# Tuning a minibinder against a DJ-1-like protein

The target is a protein/nucleic acid deglycase DJ-1-like protein from placental mammals, possibly a single domain of it.

Target sequence: MFLFSLCFKLLQGPYDVVVLPGGNLGAQNLSESAAVKEILKEQENRKGLIAAICAGPTALLAHEIGFGSKVTTHPLAKDKMMNGGHYTYSENRVEKDGLILTSRGPGTSFEFALAIVEALNGKEVAAQVKAPLVLKD

Starting minibinder, 88 residues: MNNKKIKKLLLLIILIIIETIAFELENPGGSHDDLFDSEVAKEIISELKENEKGIKTLMKEVKEEGDEEVKKMIEEMEIMLDKILDLQ

Here is the predicted structure of the unmutated complex.
């Protein structure tokens, strides 16, 4: 459970981004956490970036965050995410709608992370950060 | 652009990748675990291993310039990276 803590600490607070990791059990734990709810509500109220990948977006549904946004998830999490019809579903590998940034799974994790950098610092910075990485191209 | 800011953003990307892999691997039994393609995971871990020295150099540089909270985070990140690399 220290993905939140680490992301929060790398950038001075208030948090530049809140990142929700994947995994079905991980997403369930985040969905049941009152602490996560408070962090997400505060981030939404300050209009800060919220990013979630794989099954992680379902925690946004659980805490009623970003209703009305266009989102993506892992395909196997789609039905859960769309329960209640609160979001518009996208099949894009990375989807950003306002302050909500989502992605599909481990195969899109590099694209997801680069999209976060782009959202925080722009395309030129994201390109500079991408150049030394050989993990995806 | 500030070189220190770019280094912190590189570590943010690496951390997200590490956390995504570690979180998926720690939670394999709760669902259809095809959410995490083992072939993709092996490719990502291999790339982390090939870049281990560069990643740890970057961690050291950011840790030396950071406050106590940043130092603790980098140390935890190093532990997680080592666990992931030991899966190979």
């Amino acid at each position: 459970m220290f993905l939140f803590s680490l992301c929060f600490k790398l950038l001075q607070g208030p948090y530049d981004v809140v990142v929700l990791p994947g995994g079905n059990l991980g997403a369930q734990n985040l969905s049941e956490s009152a602490a996560v709810k408070e962090i997400l509500k505060e981030q939404e109220n300050r209009k800060g970036l919220i990013a979630a990948i794989c099954a992680g977006p379902t925690a946004l549904l659980a805490h009623e965050i970003g209703f009305g946004s266009k989102v993506t998830t892992h395909p196997l999490a789609k039905d859960k995410m769309m329960n209640g019809g609160h979001y518009t579903y996208s099949e894009n590998r990375v989807e950003k709608d306002g302050l909500i940034l989502t992605s599909r799974g481990p195969g899109t994790s590099f694209e997801f992370a680069l999209a976060i950098v782009e959202a925080l610092n722009g395309k030129e910075v994201a390109a500079q950060v991408k150049a030394p990485l050989v993990l995806k191209d | 652009m500030n070189n220190k800011k770019i280094k912190k953003l590189l570590l943010l990307i690496i951390l997200i990748i590490i956390e995504t892999i570690a979180f998926e691997l720690e939670n394999p039994g709760g669902s259809h675990d095809d959410l995490f393609d083992s072939e993709v995971a092996k490719e990502i871990i291999s790339e982390l291993k090939e870049n281990e020295k560069g990643i740890k150099t970057l961690m050291k540089e950011v840790k030396e310039e950071g406050d106590e909270e940043v130092k603790k985070m980098i140390e935890e990140m190093e532990i997680m990276l080592d666990k992931i690399l030991d899966l190979q």

The site includes a largely hydrophobic helical surface of the target, running from S109 to L133. Nearby lie its loops around G23, C54, H74 and P106, and its nonpolar N-terminal stretch. The starting binder has no reliable modelled position on the target.

Every structure and binding effect described here is a computational prediction, not a measurement. Each round mutates the binder and compares the result with the best design so far.

## Round 1: E to L at position 19, N to Q at 27, E to Y at 47

Predicted affinity rises sharply, and all three mutations are kept. The binder now settles into place. Its L19, in helix 1, rests on target P21, while loop residue Q27 grazes target G23 and L25. In helix 2, Y47 lies against target F110 and hydrogen-bonds to the backbone of L133. Replacing charges with nonpolar surface plausibly suits these patches, though no single mutation can be credited.

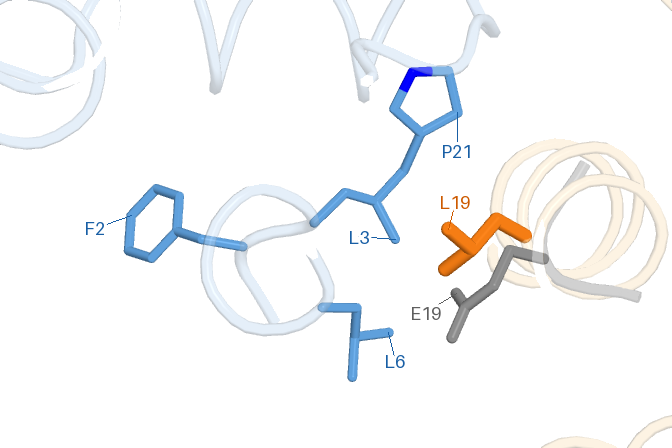
E to L at position 19 near target L3, L6 and P21, with the old side chain gray, the new one orange and target residues blue. The close-ups each come from a single predicted structure, whose polar contacts are dashed; some don't hold up in repeat predictions, and the text doesn't count them.

## Round 2: L to R at position 9, I to V at 44

Predicted affinity falls steeply, and the pair is discarded. Binder L9, in helix 1, sat against target V117 and V129; arginine leaves them for target L11. In helix 2, the shorter V44 only brushes target P106, which isoleucine packed against. Binder K5 also loses its hydrogen bond to target N121. Either mutation could be weakening the hydrophobic fit.

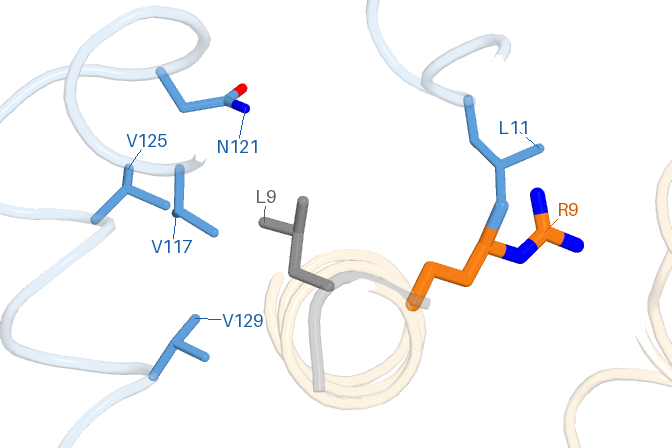
L to R at position 9, with target L11, V117 and V129.

## Round 3: L to R at position 9, L to F at 12

The result is a large fall in predicted affinity, so neither stays. Binder R9 hydrogen-bonds to target N121, but the valine contacts and binder K5's bond disappear. Along the same helix, position 12 trades target F8 for L10 and I116. A new polar bond seems a poor exchange for leucine's packing.

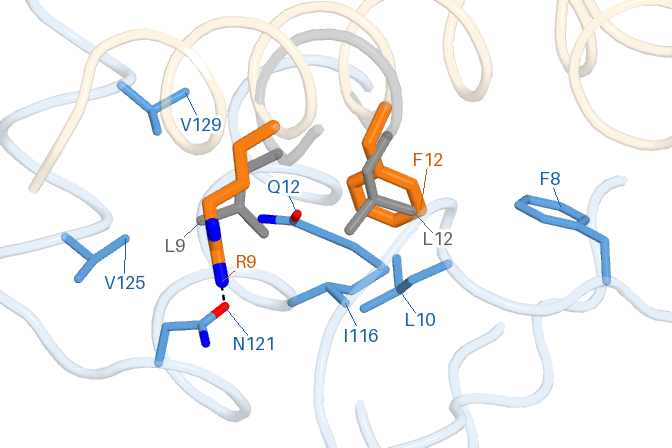
L to R at position 9 and L to F at 12, with target F8, L10, I116 and N121.

## Round 4: L to R at position 9, E to M at 24

This pair also lowers predicted affinity sharply and is dropped. Binder R9 again bonds to target N121 and abandons the valines. Position 24, late in helix 1, exchanges a hydrogen bond to the target's G23 backbone for packing on P106. Arginine is common to these three falls, suggesting that its charge is unwelcome beside the valines.

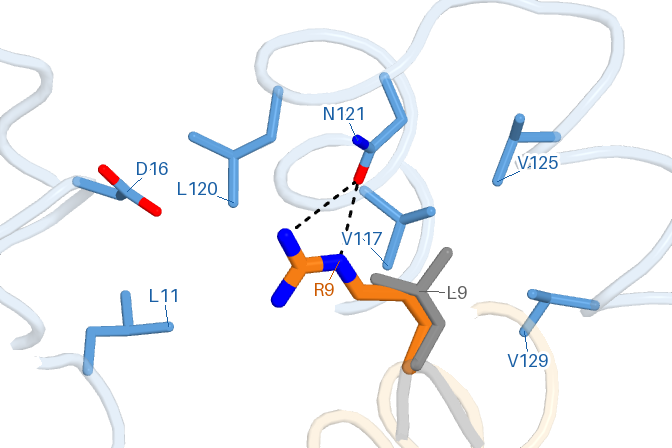
L to R at position 9, with target V117, N121 and V129.

## Round 5: F to T at position 23, L to P at 35

Predicted affinity holds steady, and neither mutation is adopted. In helix 1, binder T23 keeps phenylalanine's contact with target P21 and touches G22 in place of G26. Binder loop residue L35 nestled among target G23, N24, C54, H74 and L76; proline loses them all, and the binder shifts. A gain may be masking a loss.

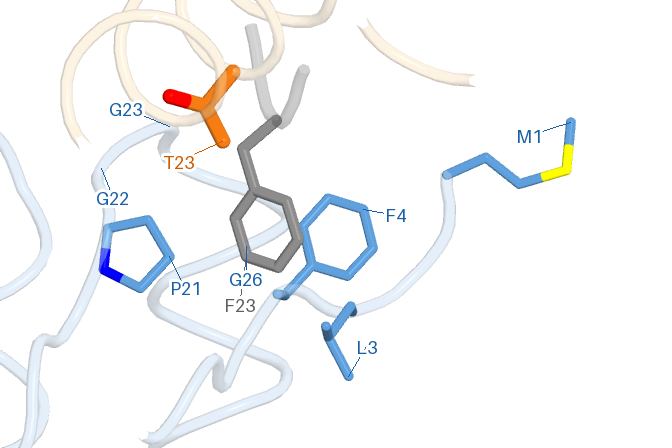
F to T at position 23, with target P21, G22 and G26.

## Round 6: I to V at position 13, F to T at 23

Here predicted affinity rises, and both mutations carry forward. Binder V13, midway along helix 1, retains target A113 and L133 but gives up L114, V117 and V129. Binder T23 stays on target P21 and hydrogen-bonds to the G22 backbone, which phenylalanine's side chain cannot do. That bond, or an easier fit for valine, may explain the gain.

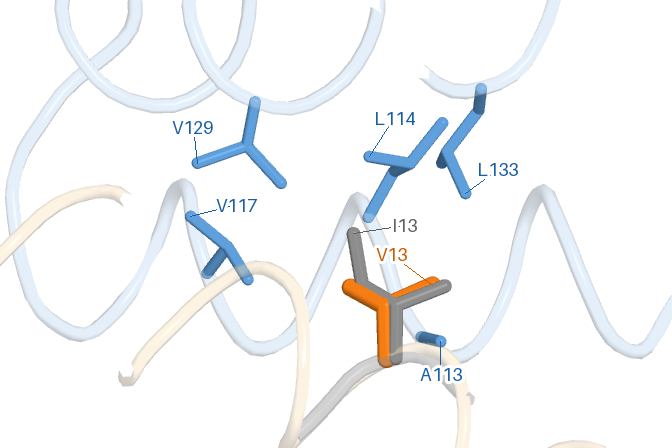
I to V at position 13, with target A113, L114, V117, V129 and L133.

## Round 7: L to F at position 12, E to K at 64

Predicted affinity is essentially unchanged, so the best design so far stands. Binder position 12 moves from target L10 to I116 and V117, while binder L9 loses V117, perhaps cancelling any benefit. Position 64, in helix 2, makes no lasting target contact with either charge.

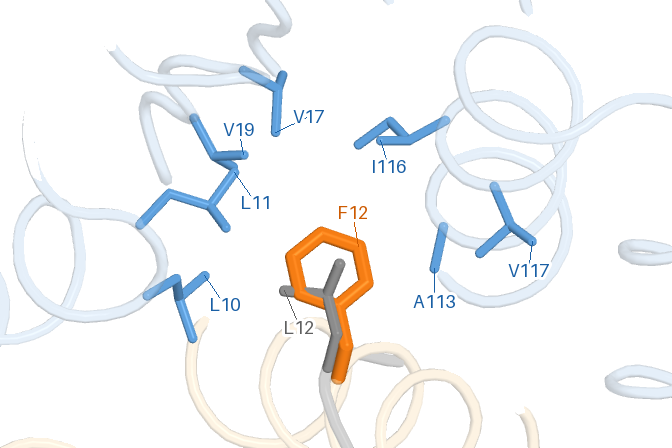
L to F at position 12, with target L10, I116 and V117.

## Round 8: L to F at position 12, L to M at 15, I to V at 17

These helix 1 mutations raise predicted affinity and are retained. Binder F12 again reaches target I116 and V117. Position 15 loses a faint touch on target L6, and V17 keeps isoleucine's contacts with target S109 and F110. Binder I14, I16 and I21 gain packing on target L133, V19 and P106, respectively. Since F12 brought no gain in round 7, the combination may seat the helix better.

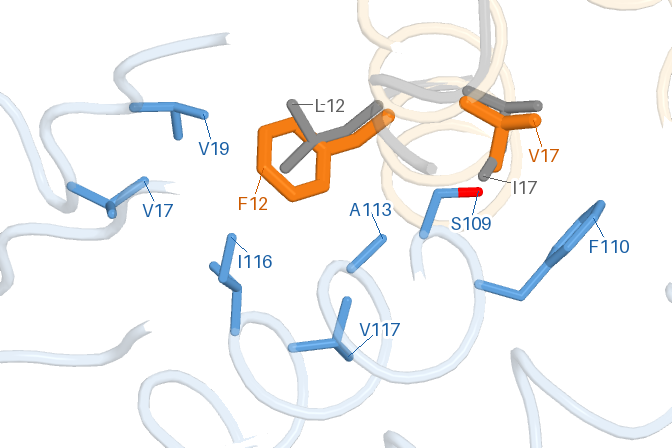
L to F at position 12 and I to V at 17, with target S109, F110, I116 and V117.

## Round 9: I to R at position 21, E to W at 26, M to L at 73

A steep fall in predicted affinity rules this set out. Binder R21, in helix 1, loses isoleucine's contact with target P106, and loop residue W26 loses glutamate's with target L3. In helix 3, position 73 switches from target L10 to L6. Binder D33 also loses its hydrogen bonds to target N24, so the damage may have several sources.

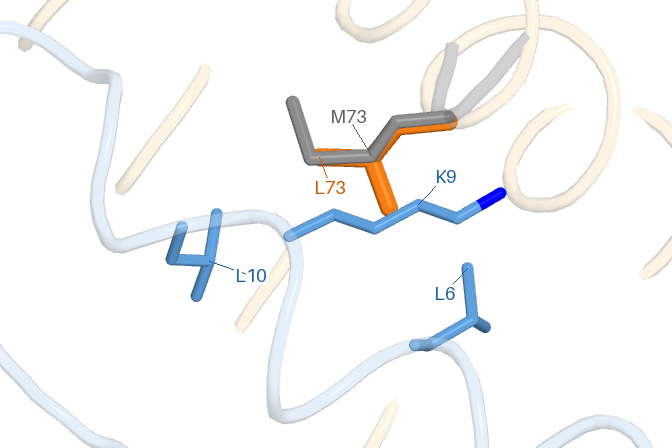
M to L at position 73, with target L6, K9 and L10.

## Round 10: I to L at position 6, E to M at 24

Predicted affinity rises, making this the best design so far. Early in helix 1, binder L6 keeps target V129 and releases Q128, which binder M1 picks up. Where glutamate touched only target P106, binder M24 also reaches G23 and C54. A flexible, uncharged chain plausibly fills this recess better. M24's presence here further points to arginine as the trouble in round 4.

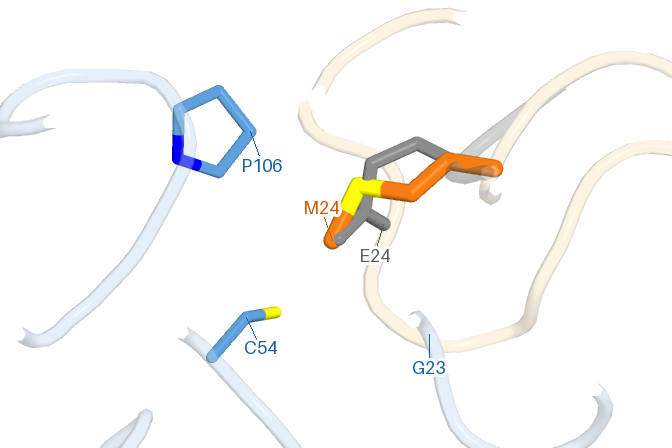
E to M at position 24, with target G23, C54 and P106.

## Round 11: S to L at position 38, V to E at 40, E to K at 64

These helix 2 mutations leave predicted affinity level and are not kept. Binder positions 38 and 64 have no stable target contact before or after. Position 40 slides from target P106 to G107, suggesting an edge location that can accommodate a charge.

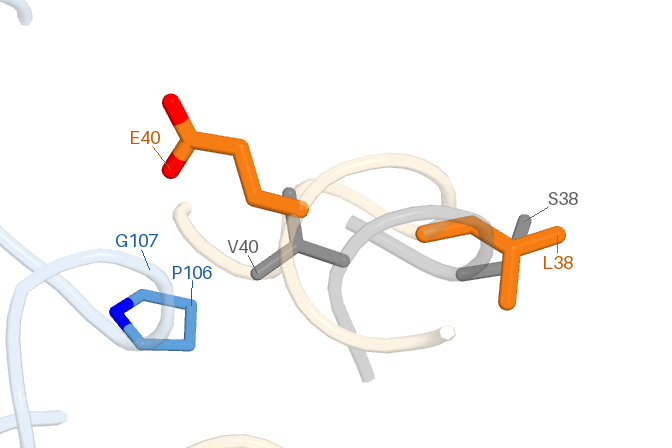
V to E at position 40 and S to L at 38, with target P106 and G107.

## Round 12: L to I at position 6, V to P at 13, A to S at 22

Predicted affinity falls, and the set is rejected. Binder I6 loses target V129, and position 22 remains out of contact. Binder P13 adds target V129 and L133 to valine's F110 and A113, but proline lacks the backbone NH that a helix needs. Distortion of helix 1 could explain why binder M1, K5 and L9 also lose contacts.

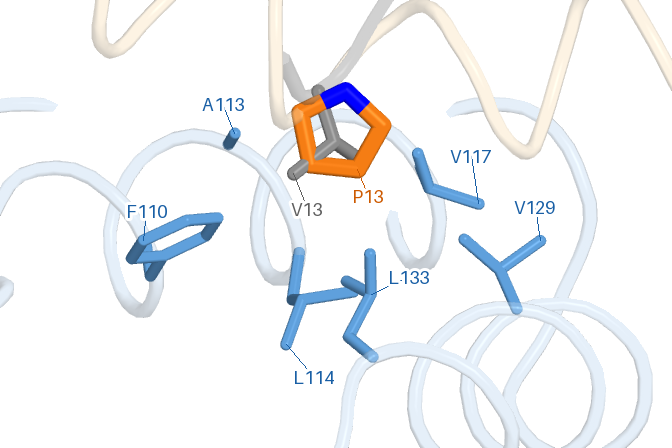
V to P at position 13, with target F110, A113, V129 and L133.

## Round 13: L to V at position 9, V to F at 13, L to Y at 35

Down goes predicted affinity, by a wide margin, and none is kept. Binder V9 trades target V129 for V117. Binder F13 spreads onto target L114, V117 and V129, and Y35 adds target A55. Meanwhile binder M1, K5 and L6 lose their former partners. The rings touch more of the target but may push the binder out of position.

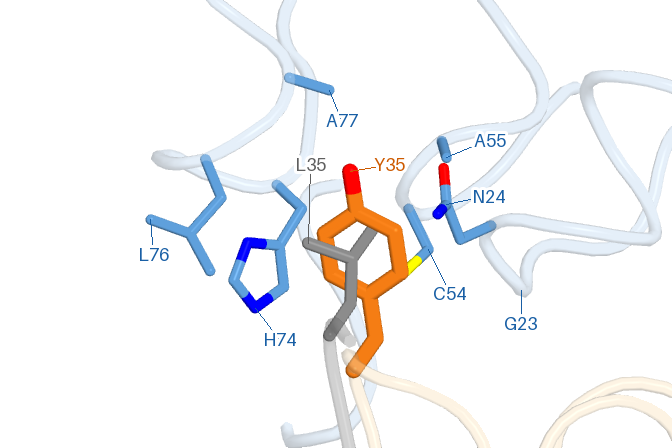
L to Y at position 35, with target N24, C54, A55, H74 and L76.

## Round 14: Y to H at position 47, K to Q at 83

With this pair predicted affinity falls, so both are reverted. Binder H47 only skims target F110, L133 and V134, losing tyrosine's packing and its bond to the L133 backbone. In helix 3, Q83 gains a contact with target M1 that lysine lacked. Histidine's shorter reach is the likelier cause.

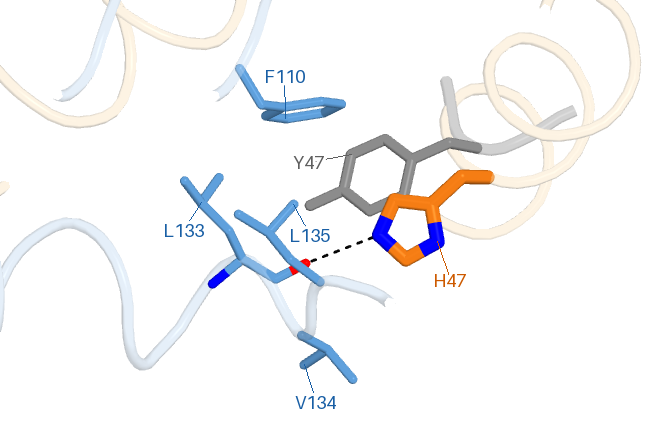
Y to H at position 47, with target F110, L133 and V134.

## Round 15: K to R at position 8, N to H at 51

Predicted affinity scarcely moves, and the pair is set aside. Neither original residue held the target. Binder R8, in helix 1, now grazes target L10, while H51, in helix 2, stays clear. Both positions appear peripheral.

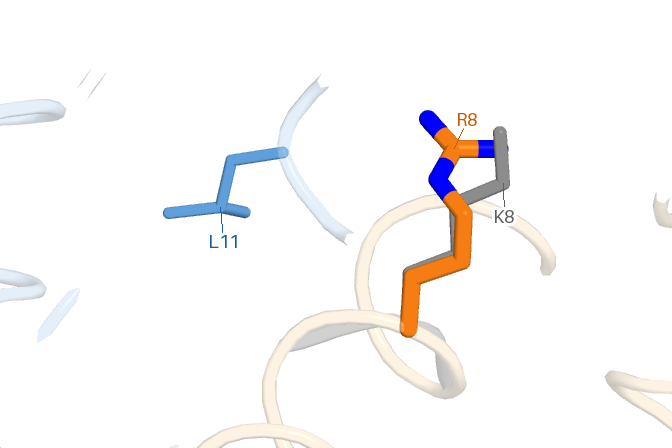
K to R at position 8, with target L11.

## Round 16: V to A at position 13, E to P at 26

The mutations lower predicted affinity and are abandoned. Binder A13 loses target F110 and only lightly meets A113, probably leaving a gap that valine filled. Binder P26 gives up a faint contact with target M1 and may also reshape its loop, since neighbouring Q27 loses target L25.

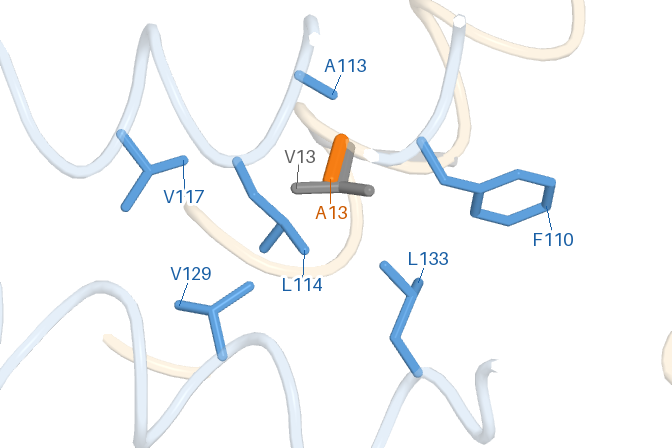
V to A at position 13, with target F110, A113, V129 and L133.

## Round 17: L to Q at position 19, E to I at 26

No real change in predicted affinity follows, and neither is adopted. Binder Q19 rests on target P21 as leucine did, so this contact apparently tolerates an uncharged polar residue. Position 26 merely swaps a light touch on target M1 for one on F2.

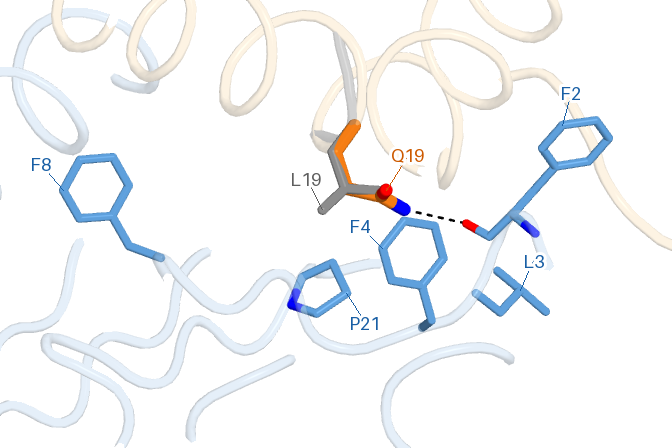
L to Q at position 19, with target F2, F4 and P21.

## Round 18: V to A at position 40, E to R at 76

Predicted affinity stays about the same, and the best design so far remains. Binder A40 leaves target P106 and just brushes G107. In helix 3, R76 loses glutamate's marginal contact with target L3. As in round 11, valine at position 40 looks dispensable.

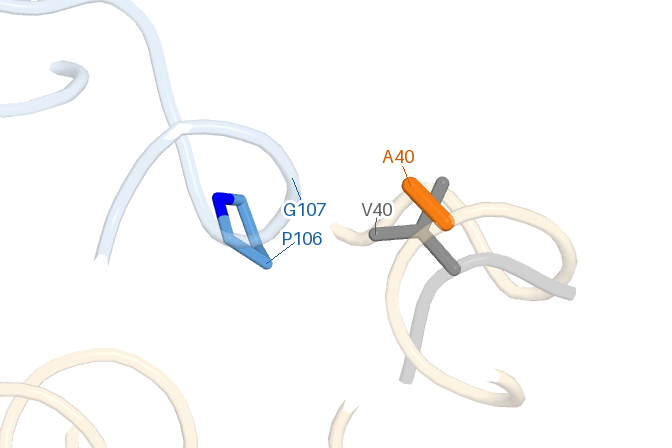
V to A at position 40, with target P106 and G107.

## Round 19: M to F at position 1, L to M at 6, Q to I at 27

Predicted affinity falls, so these are not kept. At the binder's N-terminus, F1 loses methionine's contacts with target V125 and Q128, while M6 moves from target V129 to Q128. Binder I27 lets go of target L25. Packing is lost at both ends of helix 1, and the blame cannot be divided.

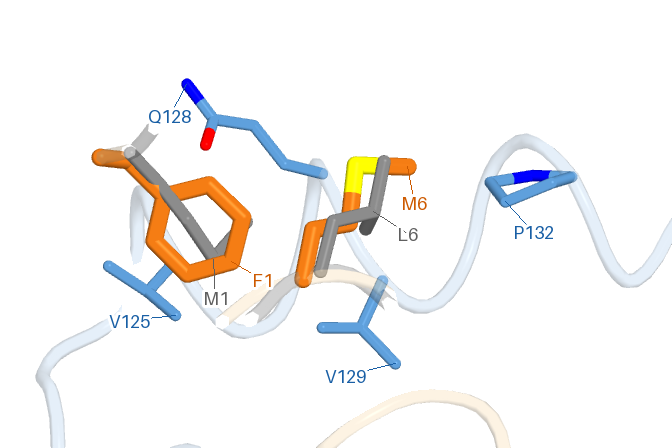
L to M at position 6 and M to F at 1, with target V125, Q128 and V129.

## The final design

The best design overall comes from round 10 and carries the mutations of rounds 1, 6, 8 and 10. Its predicted affinity is far above the starting design's, and its interface is modelled with confidence.

Final sequence: MNNKKLKKLLLFVIMIVILTIATMLEQPGGSHDDLFDSEVAKEIISYLKENEKGIKTLMKEVKEEGDEEVKKMIEEMEIMLDKILDLQ

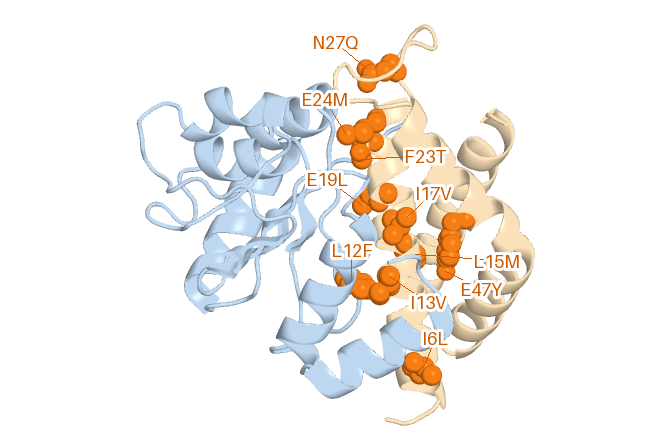
The final complex, with the target pale blue, the binder pale orange and side chains that differ from the start as orange spheres.

## What this target wants from a binder

The predictions favor a closely fitted hydrophobic face on helix 1. Binder L6, L9 and L10 gather around target V129, F12 covers target I116 and V117, and V13 and V17 meet target F110. Further along, binder I21, M24 and I44 enclose target P106, and L35 sits beside target C54 and H74.

Polar groups are favored where they find partners: binder K5 with target N121, D33 with the target's N24 and L25 backbone, and Y47 with its L133 backbone. Tyrosine also supplies a ring for target F110. Threonine is accepted at binder position 23, while positions 8, 19, 38, 40, 51 and 64 look tolerant.

The clearest thing to avoid is arginine at binder position 9. Designs with arginine at 21, histidine at 47, or alanine, proline or phenylalanine at 13 also have lower predicted affinity, although each carries other mutations. Overall, the predictions favor side chains sized to their space over those that simply touch more of the target.